# An antibody Fv against the molybdopterin synthase sulfur carrier subunit of Cellulomonas

Target sequence: MALVRYTAAAAEAAGIAAEQVPASTVGELRAQVLTRHGGELAQLIGRCSFVVDGVASDDGAALGPSDVVDVVPDL

Starting design, numbered sequentially along each chain: VH: QVQLVESGAEVKKPGSSVKVSCKASGGSLNDYVFSWVRQAPGQGPEWMGGILPLIDFAKYAPKFQGRVTITADDFAGTVYMELSSLRSEDTAMYYCAKASLKPPGNAPDVWGKGTTVTVSS VL: QSVLTQPPSVSAAPGQKVTISCSGSSSNIEDGFVSWYQQLPGTAPKLLIYDNKQRPSGIPDRFSGSKSGTSATLGITGLQTGDEADYYCGTNDYSKALALVFGGGTKLTVL

Here is the predicted structure of the unmutated complex.
């Protein structure tokens, strides 16, 4: 489980500010977020950074149970 | 409405590979989750894996991990499934199926008609 | 590896009601989103129910879905001979992205 925090337009699209999500990589987390919240977030996801403990990370980055991931819309 | 058409039936020898295509008509692949599901004669459906083309993310059932690869080509409007190291128990009907990203849970709402893969000596 | 358990068969007369059960676990049925599929002989599965109880456009309201705890139920009222088919429950695996799980199926006979 990773703690996911949504900011700005991502929080509005997700309808929640934070949640626990099962995922072992950033790529899996991105897929979980999309399939849990659906179409409104899909319009934003390509412009969101997934920031793992303060570091913007690509889809291959591993996630541990104590990691915090911020979903941050880029302009 | 999106329609899905799998490539034609295949007869393969044990130890070889098969690559099945699934042509999606009517829009971008990036709006959907695609799944590959097989069904052996007299059995229920068995999920092999899926892909979310929007983010180029694929996931595979543990049973097929290492033998299956699922890819998507948005320009061709086509999703592919390749299964390697074929054995007789891989003989089945293979379906591609898609789900919209709007409702949660990625339940497939459109299925192709399926294609048979037969593995025999 | 049938994670979702269904009775192998059910039967009822035309006009009657039948229910088909699907038993699973907290990680699939309870926490997941249940779907139901009809498979007529020689055809691909067709979605009847998604998101536990929602019907796609074109599915008549005599098909209904519900869930309670780790069990889900498909209800079919006003049975017709054309309802004779195999029925499968399905759900996502909440712990893994994209993953789907299916039941072993129930053959409905309309006599």
């Amino acid at each position: 489980m990773a703690l996911v925090r949504y900011t700005a337009a991502a929080a509005e699209a997700a309808g929640i500010a934070a949640e626990q999500v099962p995922a072992s990589t950033v790529g899996e987390l991105r897929a979980q977020v999309l399939t849990r919240h659906g179409g409104e977030l899909a319009q934003l996801i390509g412009r969101c950074s997934f920031v793992v403990d303060g570091v913007a990370s690509d889809d291959g980055a591993a996630l541990g149970p104590s990691d915090v991931v911020d979903v941050v819309p880029d302009l | 409405q999106v329609q899905l058409v799998e490539s034609g039936a295949e007869v393969k020898k044990p130890g070889s590979s098969v690559k099945v295509s699934c042509k999606a008509s009517g829009g971008s692949l990036n709006d959907y989750v695609f799944s590959w599901v097989r069904q052996a004669p007299g059995q229920g459906p068995e999920w092999m894996g899926g892909i979310l083309p929007l983010i180029d993310f694929a996931k595979y059932a543990p049973k097929f991990q290492g033998r299956v690869t699922i890819t998507a080509d948005d320009f061709a409007g086509t999703v592919y499934m390749e299964l390697s190291s074929l054995r007789s128990e891989d003989t089945a009907m293979y379906y591609c199926a898609k789900a919209s990203l709007k409702p949660p849970g990625n339940a497939p709402d459109v299925w192709g008609k399926g294609t048979t893969v037969t593995v025999s000596s | 590896q049938s994670v979702l358990t269904q009775p192998p068969s059910v039967s009822a007369a035309p006009g009657q009601k039948v229910t088909i059960s699907c038993s699973g676990s907290s990680s699939n049925i309870e926490d997941g989103f249940v779907s139901w599929y009809q498979q007529l002989p020689g055809t691909a599965p067709k979605l009847l129910i998604y998101d536990n109880k929602q019907r796609p456009s074109g599915i008549p309201d005599r098909f209904s879905g519900s869930k309670s705890g780790t069990s889900a139920t498909l209800g079919i009222t006003g049975l017709q001979t054309g309802d004779e088919a195999d029925y499968y429950c399905g759900t996502n695996d909440y712990s893994k992205a994209l993953a789907l799980v299916f039941g072993g199926g129930t053959k409905l006979t309309v006599l």

All structures and binding effects described here are computed, and however plausible they look, none has been measured.

## CDR-H2 and CDR-L3

The first step, VH F57→N / VL L98→Q, is predicted to bind far more weakly than the starting design. VH F57 lies against target G27, E28 and A31, while VL L98 only grazes target T35. With both made polar, the Fv can no longer be placed reliably. Losing the aromatic ring is the likelier cause, though the pair is not separated. The starting design remains the working design.

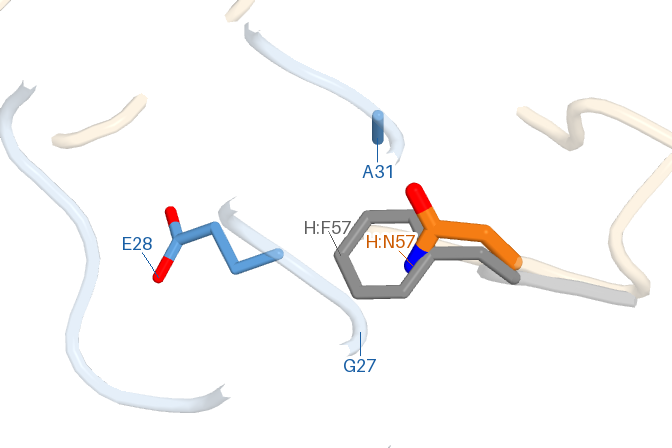
VH F57→N beside target G27, E28 and A31, with the variant laid onto the earlier pose, the old side chain gray, the new one orange and target residues blue. These views use one predicted model apiece and draw its polar contacts as dashes; the discussion ignores those that don't recur across predictions.

VH L52→I underperforms in silico and is dropped. Leucine reaches both A31 and L34 on the target helix, whereas isoleucine touches only A31, and VL A97 stops resting against target E28. The two side chains have the same volume, so the cost presumably comes from shape.

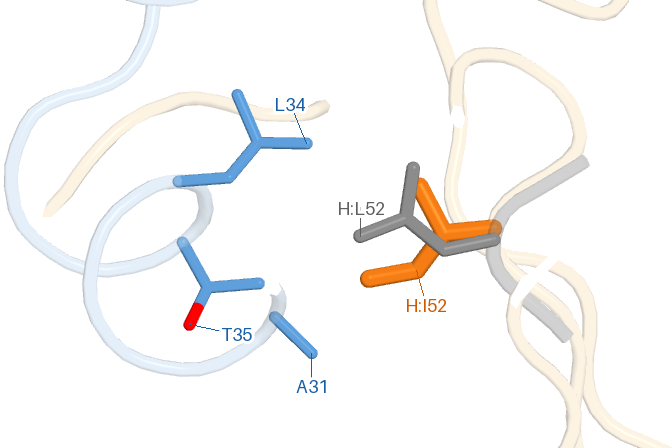
VH L52→I with target A31, L34 and T35.

## CDR-H3 and its neighbors at the end of the target helix

VH P104→R / VL Y94→F is expected to enhance affinity and becomes the working design. Where proline only skims target T35 and R36, arginine lies against target H37. VL F94 gives up the tyrosine's hydrogen bond to target R36, but still leans on that residue and keeps a backbone hydrogen bond to target Q32.

Elsewhere, VH K102 and VH G105 form backbone-to-backbone hydrogen bonds with target G39 and T35 respectively, VL F33 meets target R36, and VH I55 loses target L34. Removing a proline may let CDR-H3 settle closer, but neither change can be credited alone.

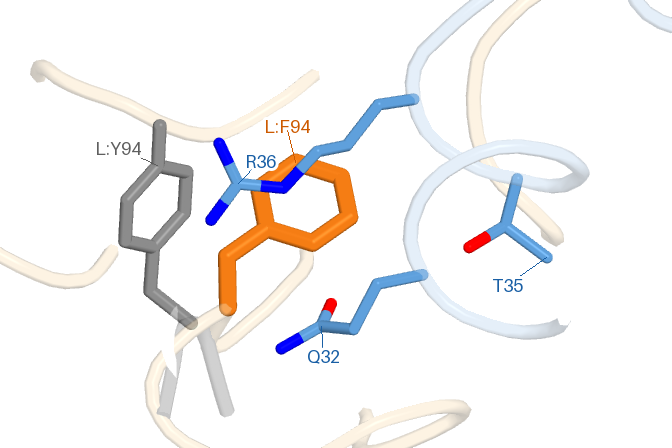
VL Y94→F with target Q32, T35 and R36.

With VH N106→I, predicted affinity is essentially unchanged. Either side chain sits against target T35, which suggests little preference for a polar or a nonpolar partner here. A backbone hydrogen bond appears between VH L101 and target G39 without evident benefit, and the working design keeps asparagine.

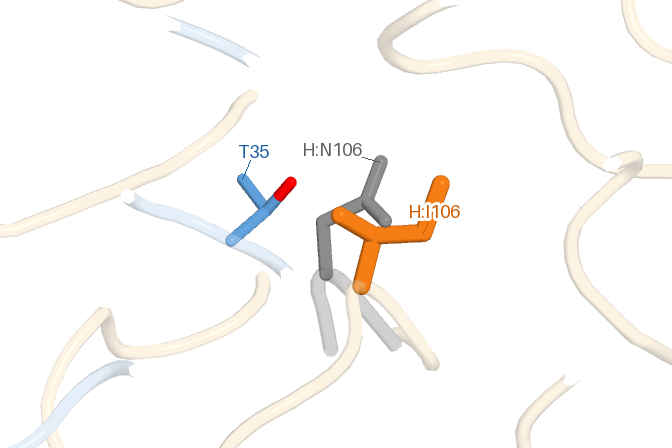
VH N106→I next to target T35.

VH P103→Y outperforms the working design in silico and is carried forward. Proline only brushes target G38, and tyrosine does little more, brushing G38 and G39. The new contacts lie elsewhere: VH I55 regains target L34, and VH L101 bonds to target G39 backbone to backbone. The benefit may come through loop conformation, although that same bond brought no gain in the previous step.

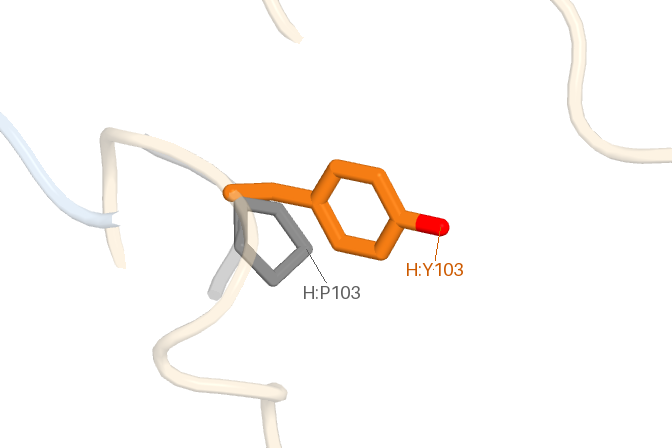
VH P103→Y, with no target residue near enough to be drawn.

## Around target L34 and A31

Combining VH L52→F / VH Y103→I is expected to reduce affinity sharply, and neither change is kept. VH F52 still touches target A31 and L34, while VH I103 makes no lasting contact. VH N106 gains a hydrogen bond to target T35, and VL F94 also reaches that residue. However, the backbone hydrogen bonds from VH L101 to target G39 and from VL A97 to target E28 disappear. The larger ring may wedge the partners apart, or isoleucine may reshape CDR-H3; this step cannot tell which.

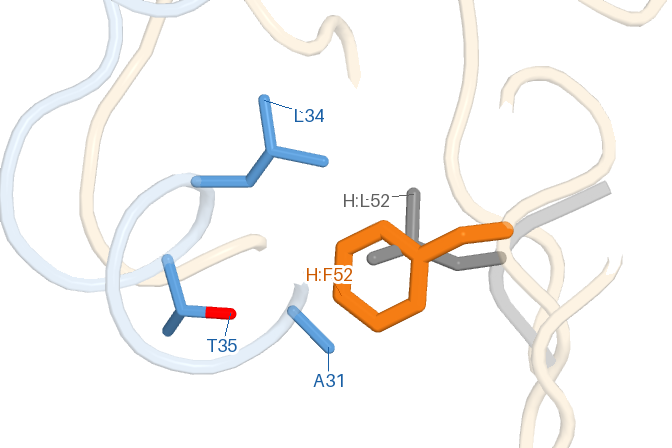
VH L52→F with target A31, L34 and T35.

After VH L101→I, the Fv is predicted to bind more tightly, and this becomes the working design. Isoleucine preserves the contact with target L34 and the backbone bond to target G39, and also reaches target A42. Its shape seems better suited to spanning these nonpolar side chains, enough to outweigh VH I55 slipping off target L34 again.

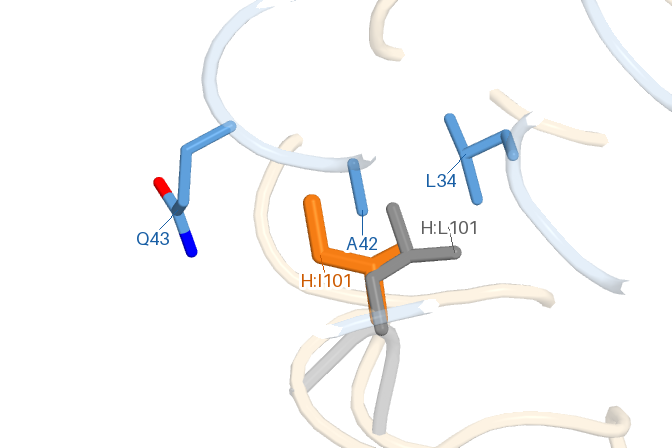
VH L101→I with target L34, A42 and Q43.

VH I55→L / VH F57→H underperforms in silico, so both are discarded. VH L55 adds target L34 to the R30 and A31 contacts that isoleucine makes. VH H57 retains target E28 and A31 but loses G27, and VL A97 trades its nonpolar contact with target E28 for one with A31. A smaller, more polar ring may cover the start of the helix less well, though the leucine could share the blame.

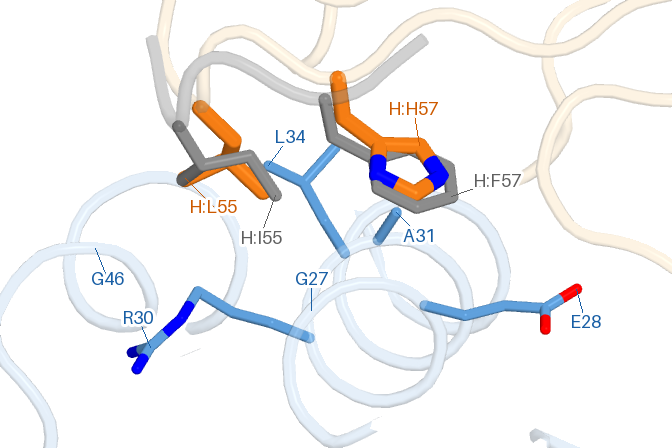
VH I55→L / VH F57→H with target G27, E28, R30, A31, L34 and G46.

## Polar and charged positions at the rim

VL K96→H makes no appreciable difference in silico and is not adopted. Both residues sit at the fringe of target E28 and Q32. Despite the nearby glutamate, the lysine forms no salt bridge, which may be why its charge is dispensable.

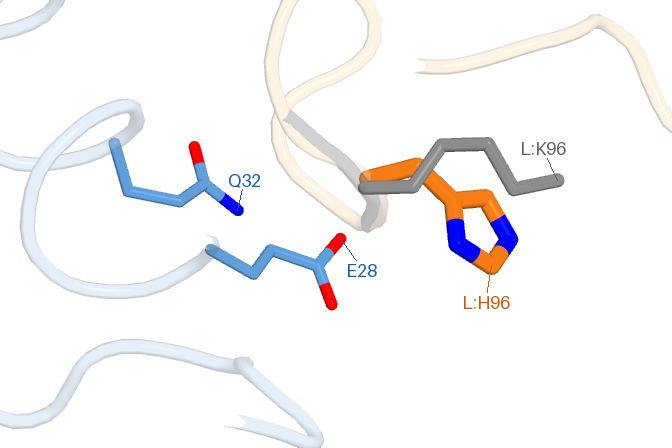
VL K96→H near target E28 and Q32.

Predicted binding also holds level with VH K102→N, and lysine stays. The backbone bond to target G39 survives, and asparagine adds a hydrogen bond to target Q43. Exposed polar groups must give up water to pair with each other, so the new bond may bring little net reward.

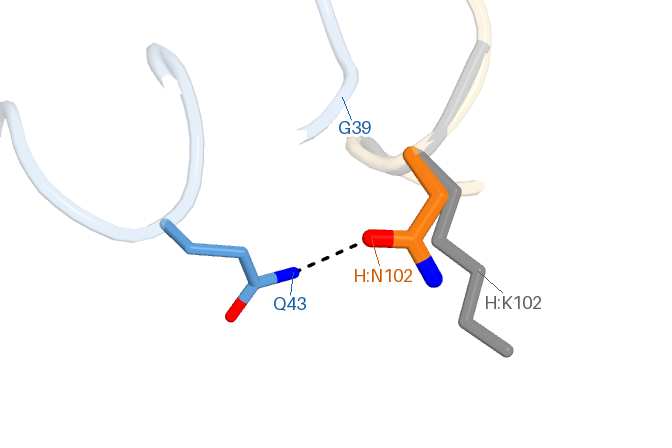
VH K102→N with target G39 and Q43.

VH I55→R / VL F33→Q is predicted to bind much more weakly and is set aside. VH I55 rests against target R30 and A31. Arginine forms a salt bridge with target D59, but loses A31 and brings its positive charge close to that of target R30. VL Q33 merely skirts target T35 and R36, where phenylalanine lay against R36.

VH R104 picks up a contact with target R36, while VL A97 loses its backbone bond to target E28. Charge repulsion and lost nonpolar contact are both plausible causes, and the salt bridge does not rescue the pair.

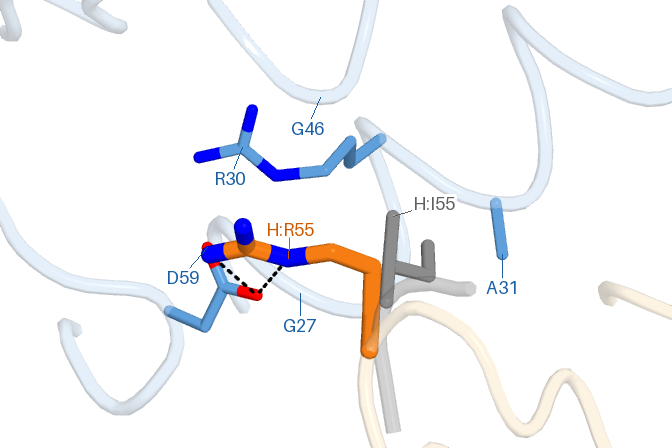
VH I55→R with target G27, R30, A31, G46 and D59.

Computed affinity stays about the same for VH R104→K, so arginine remains. Lysine lies against target H37 just as arginine does. A long, flexible basic side chain appears sufficient, with no special need for the guanidinium group.

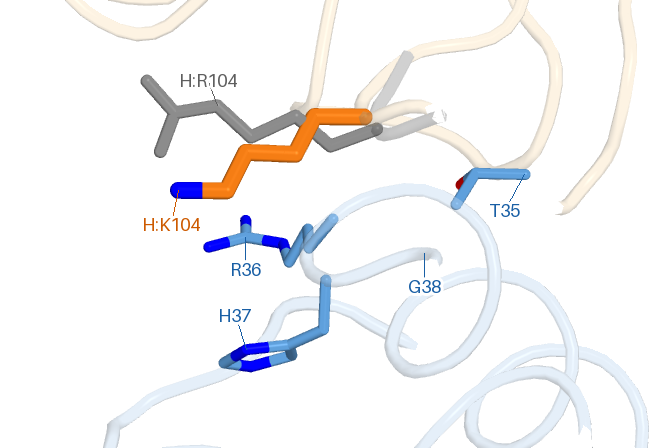
VH R104→K with target T35, R36, H37 and G38.

## Side-chain fit along the target helix

VH L52→V is expected to enhance affinity and enters the working design. Valine gives up target A31 but holds L34, and VH N106 comes back against target T35. The earlier isoleucine, also branched at the beta carbon, kept A31, lost L34 and fared worse, albeit in a different background. A compact side chain that still reaches target L34 may therefore let the neighboring loops seat better.

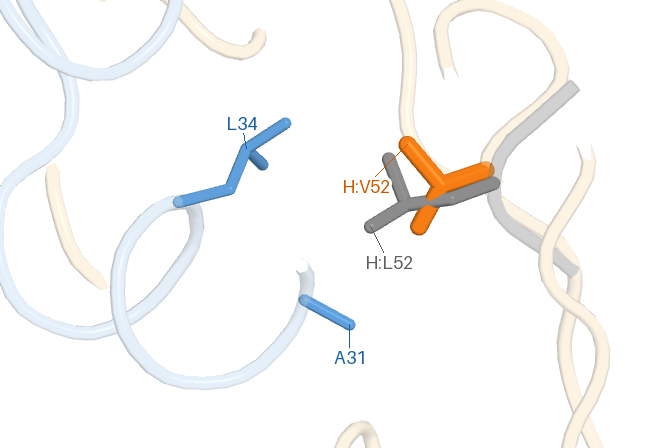
VH L52→V with target A31 and L34.

A large drop in predicted affinity follows VH I101→A, which is rejected. In the working design, isoleucine now spans target L34, A42 and Q43, with its backbone bonded to target G39. With alanine, no dependable binding arrangement emerges. A methyl group is probably too short to fill this patch, pointing to the isoleucine as an anchor.

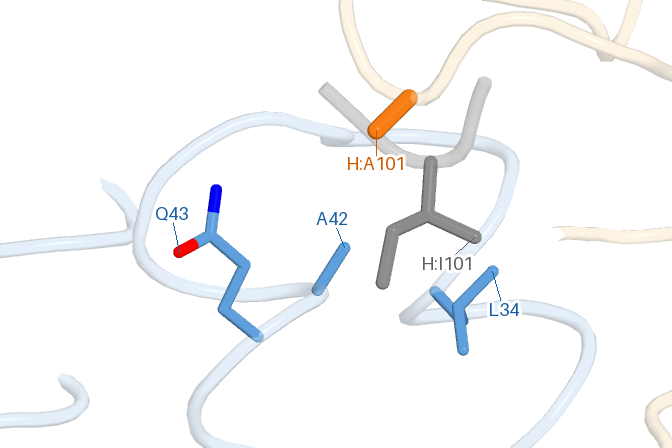
VH I101→A with target L34, A42 and Q43, the variant laid onto the earlier pose.

With VH G105→A, the Fv is predicted to bind more weakly, and glycine is retained. The backbone hydrogen bond to target T35 persists, but VL F33 loses its contact with target R36. The added methyl may crowd this close approach or disfavor a backbone conformation that glycine adopts easily.

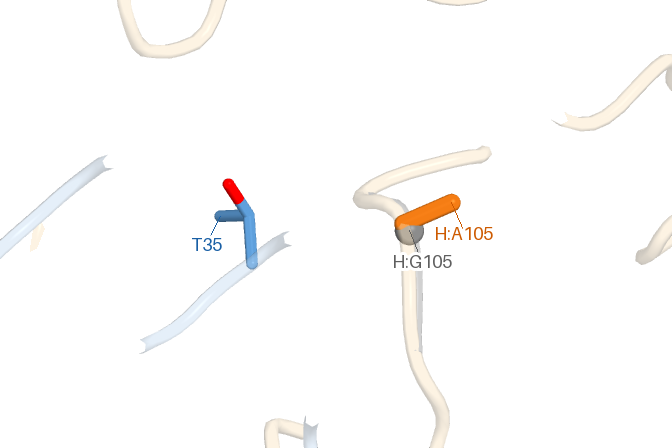
VH G105→A next to target T35.

VH F57→M / VL F94→Y underperforms by a wide margin in silico and is not carried forward. VH F57 covers target G27, E28 and A31, while VL F94 leans on target R36 and now bonds through its backbone to both Q32 and R36. The variant docks differently, with VH M57 against target D74 and VL Y94 against target L75, at the C-terminus. Tyrosine was compatible with the original site in the starting design, so suspicion falls on the methionine, without being confirmed.

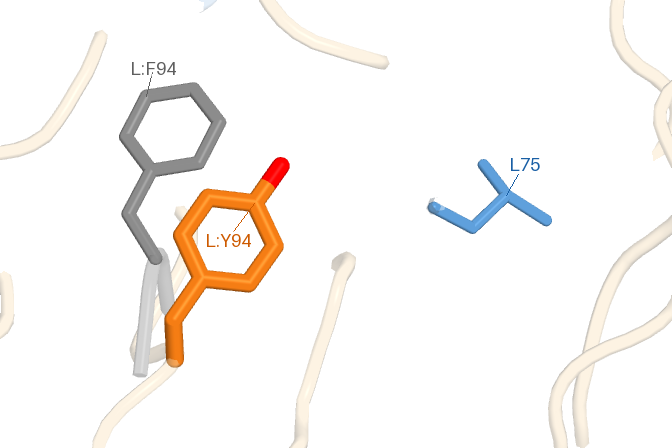
VL F94→Y with target L75, the old binder laid onto the new pose.

VH I101→H is expected to reduce affinity greatly, and isoleucine stays. Histidine keeps target L34 and the backbone bond to target G39, but loses A42 and Q43. The Fv moves on the target, and VH V52 parts from target L34. A flat, polar ring seems a poor substitute for an aliphatic side chain in this patch.

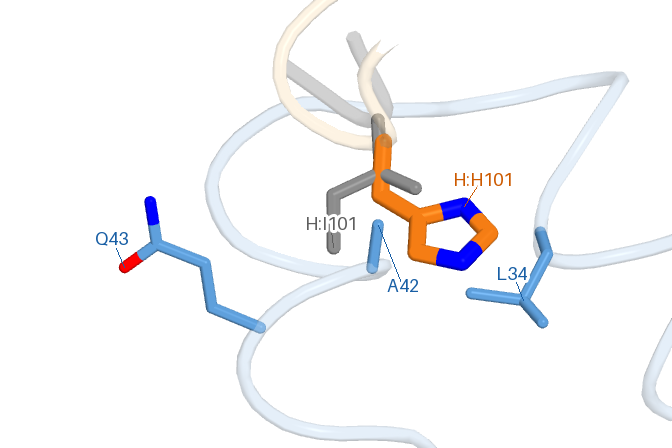
VH I101→H with target L34, A42 and Q43.

## The resulting design

The best design overall carries VH L52→V / VH L101→I / VH P103→Y / VH P104→R / VL Y94→F. It is predicted to bind far more tightly than the starting design, and its interface is modelled with confidence.

Its sequence: VH: QVQLVESGAEVKKPGSSVKVSCKASGGSLNDYVFSWVRQAPGQGPEWMGGIVPLIDFAKYAPKFQGRVTITADDFAGTVYMELSSLRSEDTAMYYCAKASIKYRGNAPDVWGKGTTVTVSS VL: QSVLTQPPSVSAAPGQKVTISCSGSSSNIEDGFVSWYQQLPGTAPKLLIYDNKQRPSGIPDRFSGSKSGTSATLGITGLQTGDEADYYCGTNDFSKALALVFGGGTKLTVL

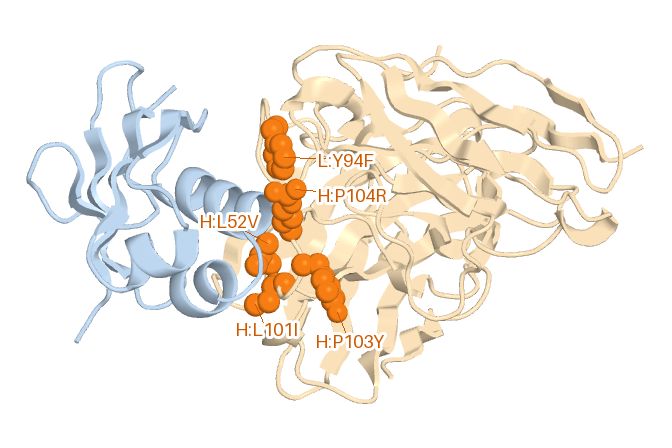
The whole final complex, with the target pale blue, the binder pale orange and side chains that differ from the start as orange spheres.

## What this target wants from a binder

The predictions favor closely fitted nonpolar side chains along the target surface from G27 to R36 and across to A42. VH 101 is the clearest anchor, where isoleucine bridges target L34, A42 and Q43 and does better than leucine, alanine or histidine. At VH 52, they favor a compact valine against target L34. Phenylalanine at VH 57 covers target G27, E28 and A31, and every variant lacking it fares worse, though each carries a second change. Around these, the model has VH I55 against target R30 and A31, VL F33 and VL F94 against target R36, and an untested salt bridge from VH K59 to target E28.

Backbone hydrogen bonds supply much of the polar recognition: VH 101 and 102 to target G39, VH 105 to target T35, VL 94 to target Q32 and R36, and VL 97 to target E28. The predictions favor glycine at VH 105, tyrosine over proline at VH 103, and arginine or lysine at VH 104 beside target H37. VL 96, VH 102 and VH 106 each tolerate the one substitution tried.

The changes to avoid, on this computed evidence, are shrinking VH 101 or making it polar, and adding a side chain at VH 105. Paired changes also counsel against extra bulk at VH 52, replacing the aromatics at VH 57 or VL 33, and placing positive charge beside target R30. An extra hydrogen bond or salt bridge is not, by itself, a reason to expect tighter binding.